Our target is a DNA alkylation repair enzyme from Bacteroidota, and the sequence shown may be one domain of it. Every statement about binding in this talk rests on computed structures and computed interface scores; nothing has been measured at the bench.

Target sequence: MAEPFKNMFNEQFFDLFTKDLKLVIDDFDACEFVSQVMDDEWEGRELKQRCMHITTVLRKFLPADYKEAIAKILELLDHIKKTRPDFSVIDDTKFGLTLEYGGILDNYVEQYGLDDYETSVKAIEKITQFTSCEFVAHSFIIKYPDQMMKQMLVWSKHEHWGVRRLASEGCRPRLPWAMALPNLKENPAPIIPILENLKNDPARFVRLSVANNLNDIAKDNPETVIDLVKKWKGESKEGGLDY

Starting nanobody, numbered sequentially along the chain: QVQLVESGGGLVQAGGSLRLSCAASGNIFYLPIVGWYRQTPGSQRELVATIGGLRYLEAGNTNYVDSVKGRFTISGDNAKNTVYLQMSSLKPEDTAVYYCNLKMKPSFWSEEYDYWGQGTQVTVSS

Computed backbone of the complex, before any changes:
Amino acid sequence: MAEPFKNMFNEQFFDLFTKDLKLVIDDFDACEFVSQVMDDEWEGRELKQRCMHITTVLRKFLPADYKEAIAKILELLDHIKKTRPDFSVIDDTKFGLTLEYGGILDNYVEQYGLDDYETSVKAIEKITQFTSCEFVAHSFIIKYPDQMMKQMLVWSKHEHWGVRRLASEGCRPRLPWAMALPNLKENPAPIIPILENLKNDPARFVRLSVANNLNDIAKDNPETVIDLVKKWKGESKEGGLDY
Amino acid sequence: QVQLVESGGGLVQAGGSLRLSCAASGNIFYLPIVGWYRQTPGSQRELVATIGGLRYLEAGNTNYVDSVKGRFTISGDNAKNTVYLQMSSLKPEDTAVYYCNLKMKPSFWSEEYDYWGQGTQVTVSS
Repeated sequence: MAEPFKNMFNEQFFDLFTKDLKLVIDDFDACEFVSQVMDDEWEGRELKQRCMHITTVLRKFLPADYKEAIAKILELLDHIKKTRPDFSVIDDTKFGLTLEYGGILDNYVEQYGLDDYETSVKAIEKITQFTSCEFVAHSFIIKYPDQMMKQMLVWSKHEHWGVRRLASEGCRPRLPWAMALPNLKENPAPIIPILENLKNDPARFVRLSVANNLNDIAKDNPETVIDLVKKWKGESKEGGLDY
Repeated sequence: QVQLVESGGGLVQAGGSLRLSCAASGNIFYLPIVGWYRQTPGSQRELVATIGGLRYLEAGNTNYVDSVKGRFTISGDNAKNTVYLQMSSLKPEDTAVYYCNLKMKPSFWSEEYDYWGQGTQVTVSS
């Protein structure tokens, strides 16, 4: 049996994480942070429970005001970008995205940011360049269906491939391991212009998300997909996916 | 889906060195942890070393079982989709079939996938 993913939250992880947090949190008590995270129940927590617990503890060490806390998180991401290899040049055909901070930052937005659309959407745009954010994007589509789908359309033209991938992956009506999006299952129309923008995207991971999104749509709206694929067949560009 | 091919095993004298390779092909998207495991007849497969998790493979977080610390080094080459196990100061008790394992998730919150190679024999003679 392979080592469980939950063991990624180990001594090396916390050494790096607290070192980075010290750069953005004044008077950060790293020992107290680790002591609260690695409590008596730590060993019994599974991967997602560990992530949730770390997020809960992190909130205590960040500013109580959500906007200020997000500003600190964005400063942290800027630091990582300056001091580590440029993640935008990672070959998307090889071993995938680095997962900085183990889902903690996107979870922070989902847990504490649902009521602050503007602040949270700016955070998601940045965070998804470091780790995939389709699950928190789902939560925002559910709460803000019209606003968020307009935002996904904007993101489908973003310069960073991870943001473009989120534009498609985050609005999949039947995203595996997530809640379904019932409005988009019944009416996929808001998805179509997003997929139009991405059908010939240069990034393989983006094109795979487009194909998977089409498969999701086809389960509830097969004729929509048939018509769209016929249209795209006549518009094929060199290097695009065959649909 | 994903296929893993181990190579580099063989017969070596005690004190010698070998370099194992694990080449991955297929759709490797997110959160890879690559590990080397070994198994002797009649025993359970045991962990030797892992690389990856929260960081990109070449700068990935490494872990070793105590019996190989200081003798084995795990490393990755993203350009070749390959993970290596450099084994030095080999002992007869290192004799085993060595397996490559890849664990990955499409995203942090998704379910995980688990792939194994076929194994490569390492035999250390005294």

### Design 1: R55W + E112W

The first design carries R55W + E112W, and it scores far below the parent sequence, which here is the starting nanobody. R55 sits in CDR2, where the parent's arginine packs against the target's L16 and R84, with its positive charge close to that of R84. E112 is in CDR3 and rests on the target's F5. With both tryptophans in place, the model settles on no trustworthy arrangement, so there are no new contacts to interpret. Two bulky aromatic rings may simply be too large for these spots, but the pair was changed together and neither can be blamed alone. The parent stays as it is.

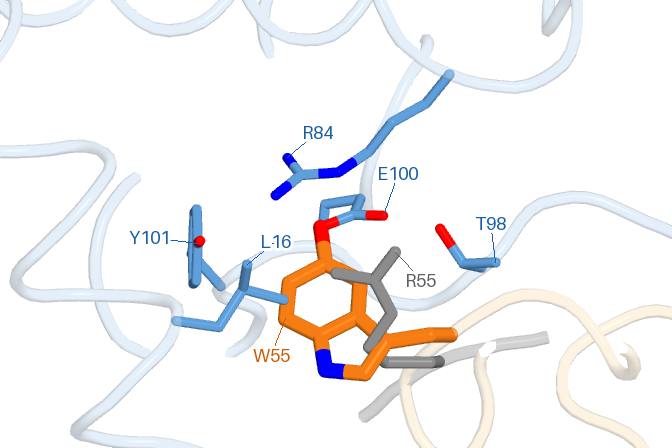
R55W with the target's L16, R84, T98, E100 and Y101; the old side chain is gray, the new one orange and the target's residues blue. Only one of the repeated predictions is pictured each time, with dashes for its possible hydrogen bonds; the text follows the consensus of the predictions, so the two can differ.

### Design 2: F29L + L31V

Next comes F29L + L31V, which comes out behind the parent sequence in the prediction. Both positions are in CDR1. In the parent, F29 packs on the target's L208 and its backbone pairs with G96 and L97, while L31 packs on L99. The leucine and the valine hold no lasting contact with the target. The change is also felt elsewhere on the binder: P32 leaves F95, and Y37 loses both its packing on A2 and its side-chain hydrogen bond to the backbone of E3. Both new side chains are smaller, so they probably offer less surface to a greasy patch. We can't tell which one matters more, and neither is kept.

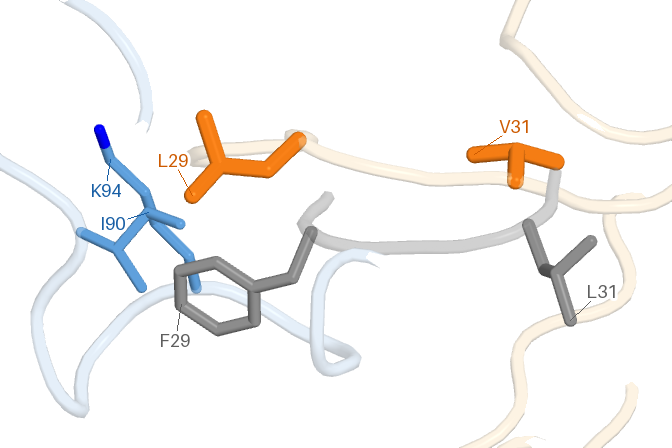
F29L + L31V, with the old binder laid onto the new pose, near the target's I90 and K94.

### Design 3: P32R + R55H

This design combines P32R + R55H, and it is predicted to weaken binding by a wide margin. P32, in CDR1, packs on the target's F95 in the parent sequence; R55 is the CDR2 arginine beside L16 and R84. Once again the modelled complex is too uncertain to show what the new side chains do. One plausible problem is that P32R puts a charged side chain where a nonpolar one had been resting on an aromatic ring. R55H could be just as responsible, so this remains a guess. The parent is unchanged.

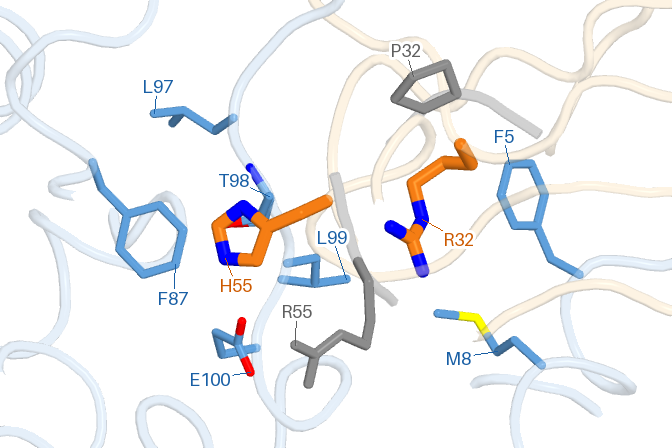
P32R and R55H, laid onto the earlier design's pose, near the target's F5, M8, F87, L97, T98, L99 and E100.

### Design 4: L57F

Here a single mutation, L57F, scores below the parent sequence. L57 is at the end of CDR2 and packs on the target's F95. The phenylalanine packs on F95 too, so the contacts give no reason for the drop. An aromatic ring against an aromatic ring sounds attractive, yet the prediction doesn't reward it in this setting. Leucine stays.

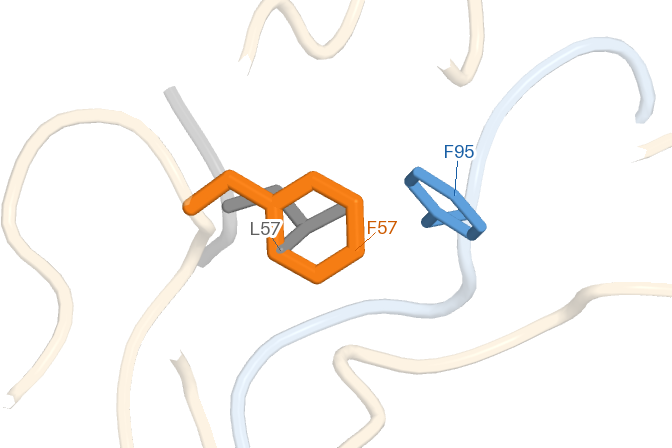
L57F beside the target's F95.

### Design 5: I28F + P106E

With I28F + P106E, the design scores far above the parent sequence, so both mutations are carried forward. I28, in CDR1, had packed only on the target's F95. F28 now packs on T93, K94 and F95, and its backbone pairs with that of D92 and hydrogen-bonds to R204. In CDR3, P106 had no lasting contact, whereas E106 forms a hydrogen bond to R165 through its backbone, not its acidic side chain. Nearby, N27 gains a hydrogen bond to D92 and packs against it, and N78 now reaches F95.

The larger aromatic side chain at position 28 likely covers more of the target's 93–95 loop. Since the two mutations arrive together, though, the gain belongs to the pair.

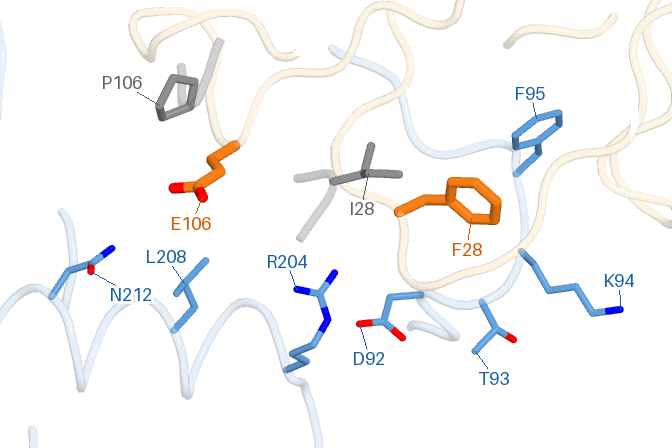
I28F + P106E with the target's D92, T93, K94, F95, R204, L208 and N212.

### Design 6: E112Y

On the new parent sequence, E112Y comes out far behind in the prediction. The old glutamate and the new tyrosine both pack on the target's F5, so the local contact survives. What changes is the placement of the whole binder. L47 picks up M1, but N27 loses its hydrogen bond to D92, and F28 loses its backbone pairing with D92 and its packing on T93. The bulkier ring may push the binder out of its preferred position, at the cost of contacts in CDR1. E112 is retained.

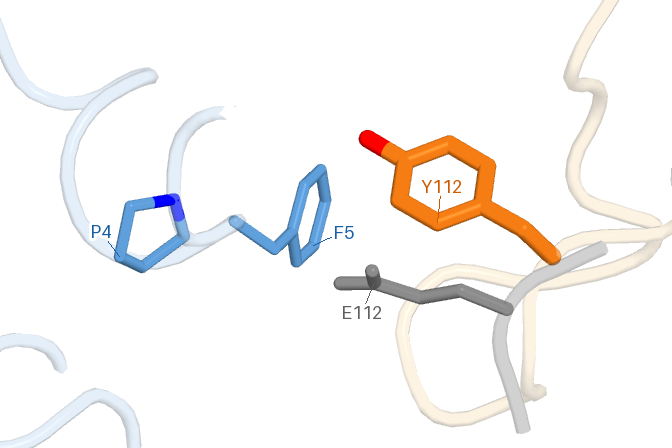
E112Y near the target's P4 and F5.

### Design 7: D114I

D114I scores level with the parent sequence. D114 lies late in CDR3, where it makes only a marginal contact with the target's A2, and I114 makes none that lasts. Some neighbors do lose contacts: Y37 gives up its hydrogen bond to the backbone of E3, N61 its packing on F13, and N78 its packing on F95. The score doesn't register those losses, and the contacts don't tell us why. A position that touches so little may have little influence, whatever its charge. With no gain, the aspartate stays.

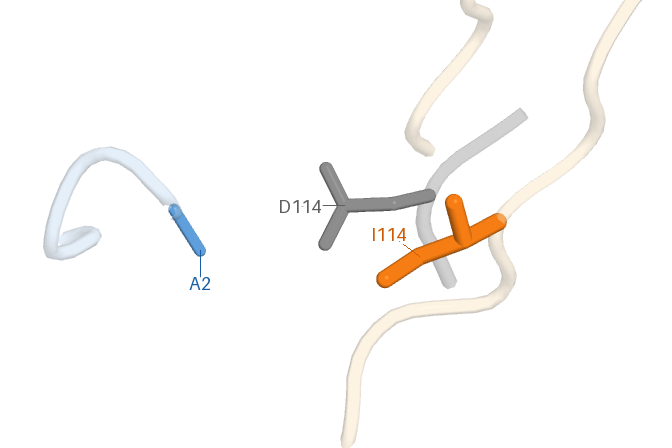
D114I near the target's A2.

### Design 8: F28H + R55P

F28H + R55P is predicted to weaken binding greatly. In the current parent, R55 does far more than it did in the starting pose: it forms salt bridges with the target's D20 and E100, hydrogen-bonds to T83, packs on Y101, and uses its backbone to reach T98. P55 keeps only packing, on L16 and E100.

At position 28, histidine preserves the backbone pairing with D92 and adds a hydrogen bond to it. It packs on D92, R204 and F205, but gives up T93, K94 and F95. F29 moves as well, trading F205 and L208 for T93, K94 and F95, and Y30 leaves L99. Proline has no charge with which to answer the two acids, which is a likely part of the loss, although F28H shares the blame. Neither mutation is kept.

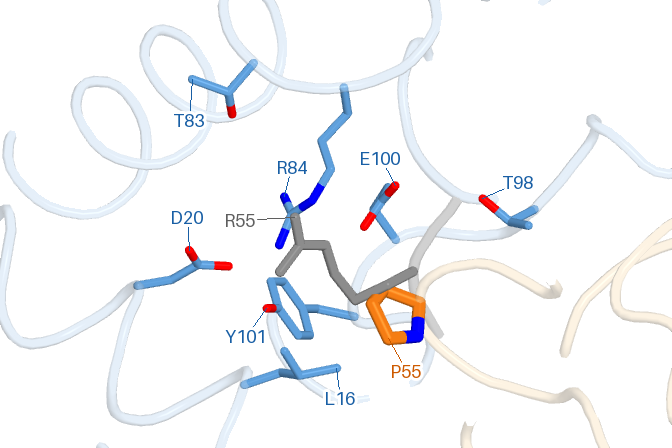
R55P with the target's L16, D20, T83, R84, T98, E100 and Y101.

### Design 9: L57A + N101Q

This design, L57A + N101Q, comes out about even with the parent sequence. At the end of CDR2, A57 gives up the leucine's packing on the target's F95 and touches T83 instead. In CDR3, residue 101 grazes A2 both as asparagine and as glutamine. N61 also loses its packing on F13. Trimming the side chain at 57 seems to cost little here, though a small effect from one mutation could be hiding an opposite effect from the other. The parent remains in place.

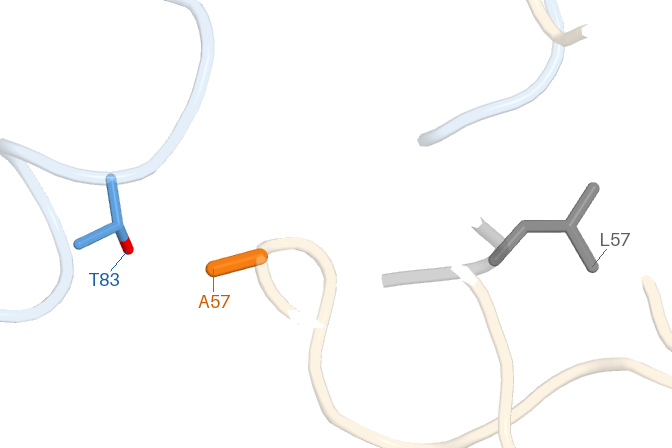
L57A, with the old binder laid onto the new pose, near the target's T83.

### Design 10: L54S

L54S scores above the parent sequence and becomes part of it. L54 is in CDR2, packed among the target's F9, F13, L99 and Y101, with its backbone paired to that of Y101. S54 packs only on F13 and Y101, and the backbone pairing is no longer seen.

On contacts alone, this should look like a step backward, so they don't explain the gain. Serine is smaller and more polar than leucine, and that may suit this spot better, but the idea is tentative.

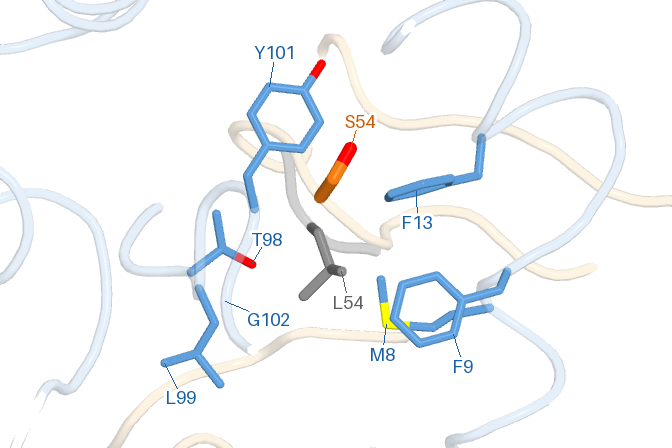
L54S with the target's M8, F9, F13, T98, L99, Y101 and G102.

### Design 11: Y30P + L57P

Y30P + L57P falls far below the parent sequence. In the parent, Y30 in CDR1 packs on the target's L97, T98, L99 and W161, while L57 in CDR2 packs on F95. The model finds no dependable placement for the double mutant, so the fate of those contacts can't be read. Proline is rigid and lacks tyrosine's aromatic ring, which probably hurts at position 30. The two prolines are not separated, however, and both are dropped.

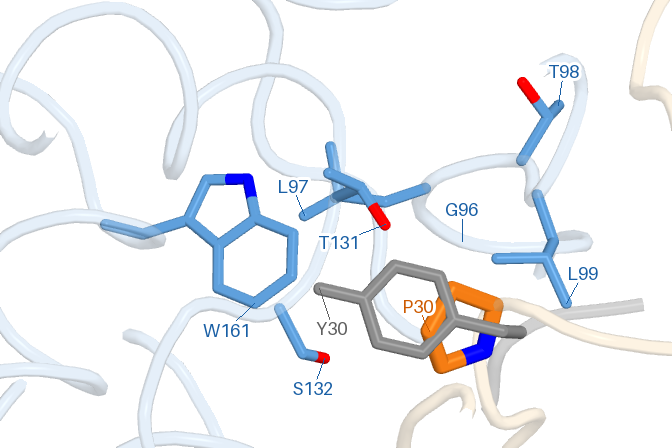
Y30P with the target's G96, L97, T98, L99, T131, S132 and W161.

### Design 12: K105R

K105R comes out behind in the prediction. K105 is in CDR3 and packs on the target's F5; R105 does the same, with the same positive charge. Neither contact nor charge, then, accounts for the drop. Arginine's bulkier end group may fit less well, but nothing in the contacts confirms it. Lysine stays.

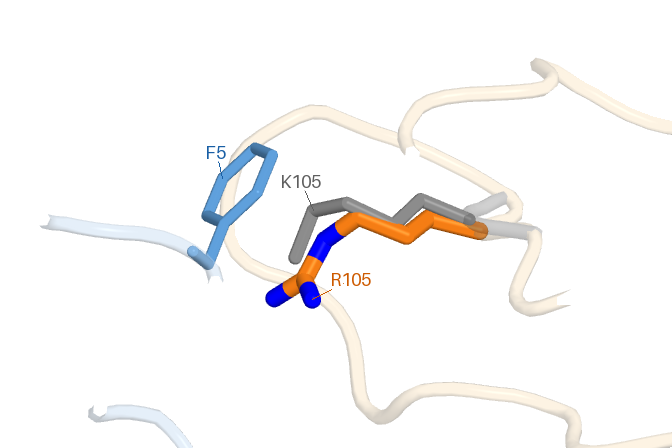
K105R beside the target's F5.

### Design 13: L57F

L57F returns, now on the improved parent, and scores level with it. On the starting nanobody, the same mutation scored below. In both settings, leucine and phenylalanine alike pack on the target's F95, so the contacts don't explain the difference. The lesson is that a mutation's predicted effect can depend on the sequence around it. Leucine is kept.

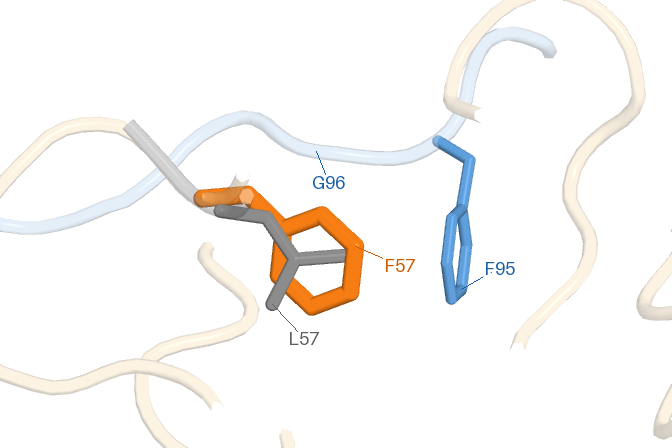
L57F near the target's F95 and G96.

### Design 14: Y30W

Y30W is predicted to weaken binding by a large margin. The parent's Y30 touches L97, T98, L99 and W161 on the target; W30 keeps only T98. W109 gains hydrogen bonds to K48, through its backbone, and to D106, and also packs on N107. Against that, F28 loses its backbone hydrogen bond to R204, N61 leaves F13, and L102 leaves F95. Tryptophan is aromatic too, so aromaticity alone isn't enough; its larger size is a likely obstacle. Tyrosine remains.

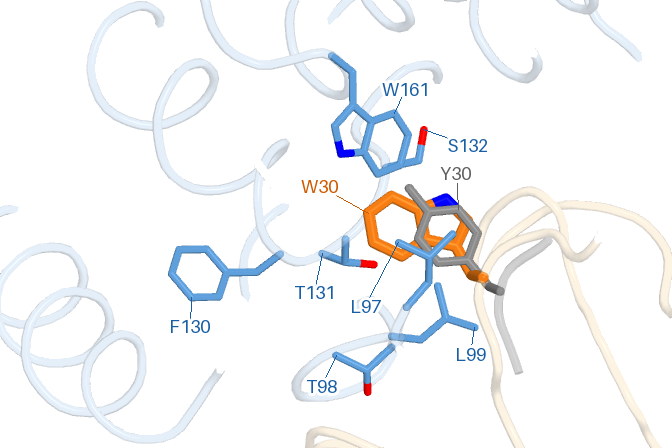
Y30W with the target's L97, T98, L99, F130, T131, S132 and W161.

### Design 15: F29G

F29G scores far below the parent sequence. F29, in CDR1, packs on the target's R204, F205 and L208, and G29 just grazes T98. The binder shifts: Y30 gains F5 and a side-chain hydrogen bond to the backbone of L99, and E106 gains F205. Meanwhile A24 loses F95, N27 loses its hydrogen bond to D92, and F28 loses its backbone pairing there. Glycine has no side chain to fill the space left by the ring, which probably undermines this end of the interface. The mutation is not kept.

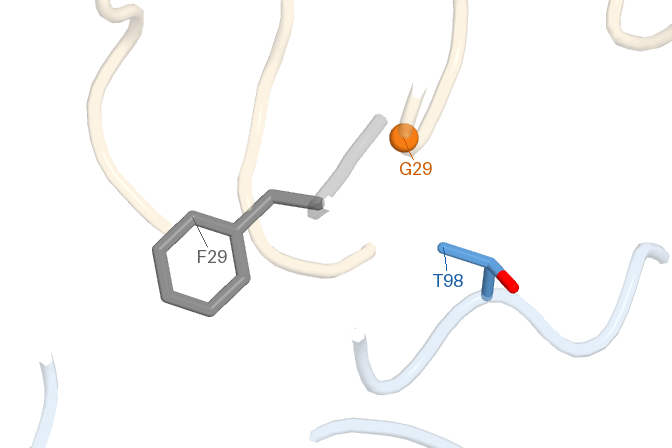
F29G, with the old binder laid onto the new pose, near the target's T98.

### The best design

The best design is the parent sequence as it now stands, the starting nanobody with I28F + P106E + L54S. It is predicted to bind far more strongly than the start.

Final nanobody: QVQLVESGGGLVQAGGSLRLSCAASGNFFYLPIVGWYRQTPGSQRELVATIGGSRYLEAGNTNYVDSVKGRFTISGDNAKNTVYLQMSSLKPEDTAVYYCNLKMKESFWSEEYDYWGQGTQVTVSS

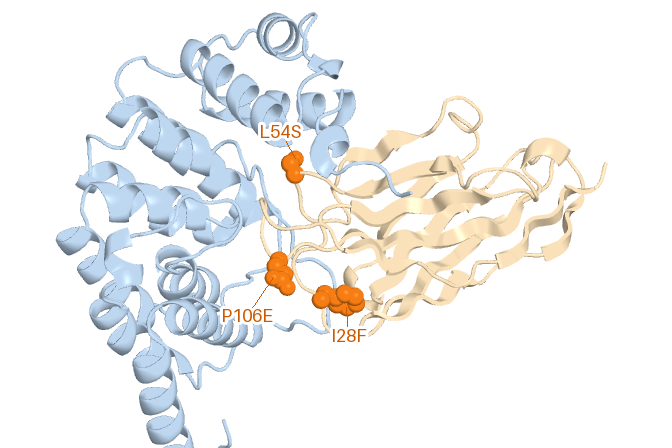
The whole final complex, with the target in pale blue, the binder in pale orange and the side chains that differ from the start as orange spheres.

### What this target wants from a binder

The predictions favor a CDR1 that lays aromatic side chains across the target's 92–99 loop and its R204–L208 stretch. Phenylalanine at 28 belongs to the most successful pair. Position 29 favors a full-sized phenylalanine: glycine alone scores far below it, and leucine also falls behind, though alongside L31V. Position 30 favors tyrosine specifically, since tryptophan fails alone and proline fails in company.

In CDR2, arginine at 55 has acidic partners in D20 and E100. Tryptophan, histidine and proline all do badly there, but always beside another mutation. Position 54 favors small, polar serine over leucine. Position 57 is more forgiving: phenylalanine costs something in one setting and nothing in another, and alanine is tolerated alongside N101Q. Proline there appears only in a failed pair.

In CDR3, the predictions favor keeping lysine at 105 and glutamate at 112, both against F5. Glutamate at 106 comes with the gain at 28, so its own share is unknown. Position 114 seems to matter little. F108 and W109 fill a pocket lined by residues such as L47 and C51, but no design tests them.

What to avoid, then, is extra bulk at 30 and 112, lost bulk at 29, and giving up the charge at 55. Contact counting is a poor guide by itself: L54S gains while touching less, and K105R loses while touching the same residue.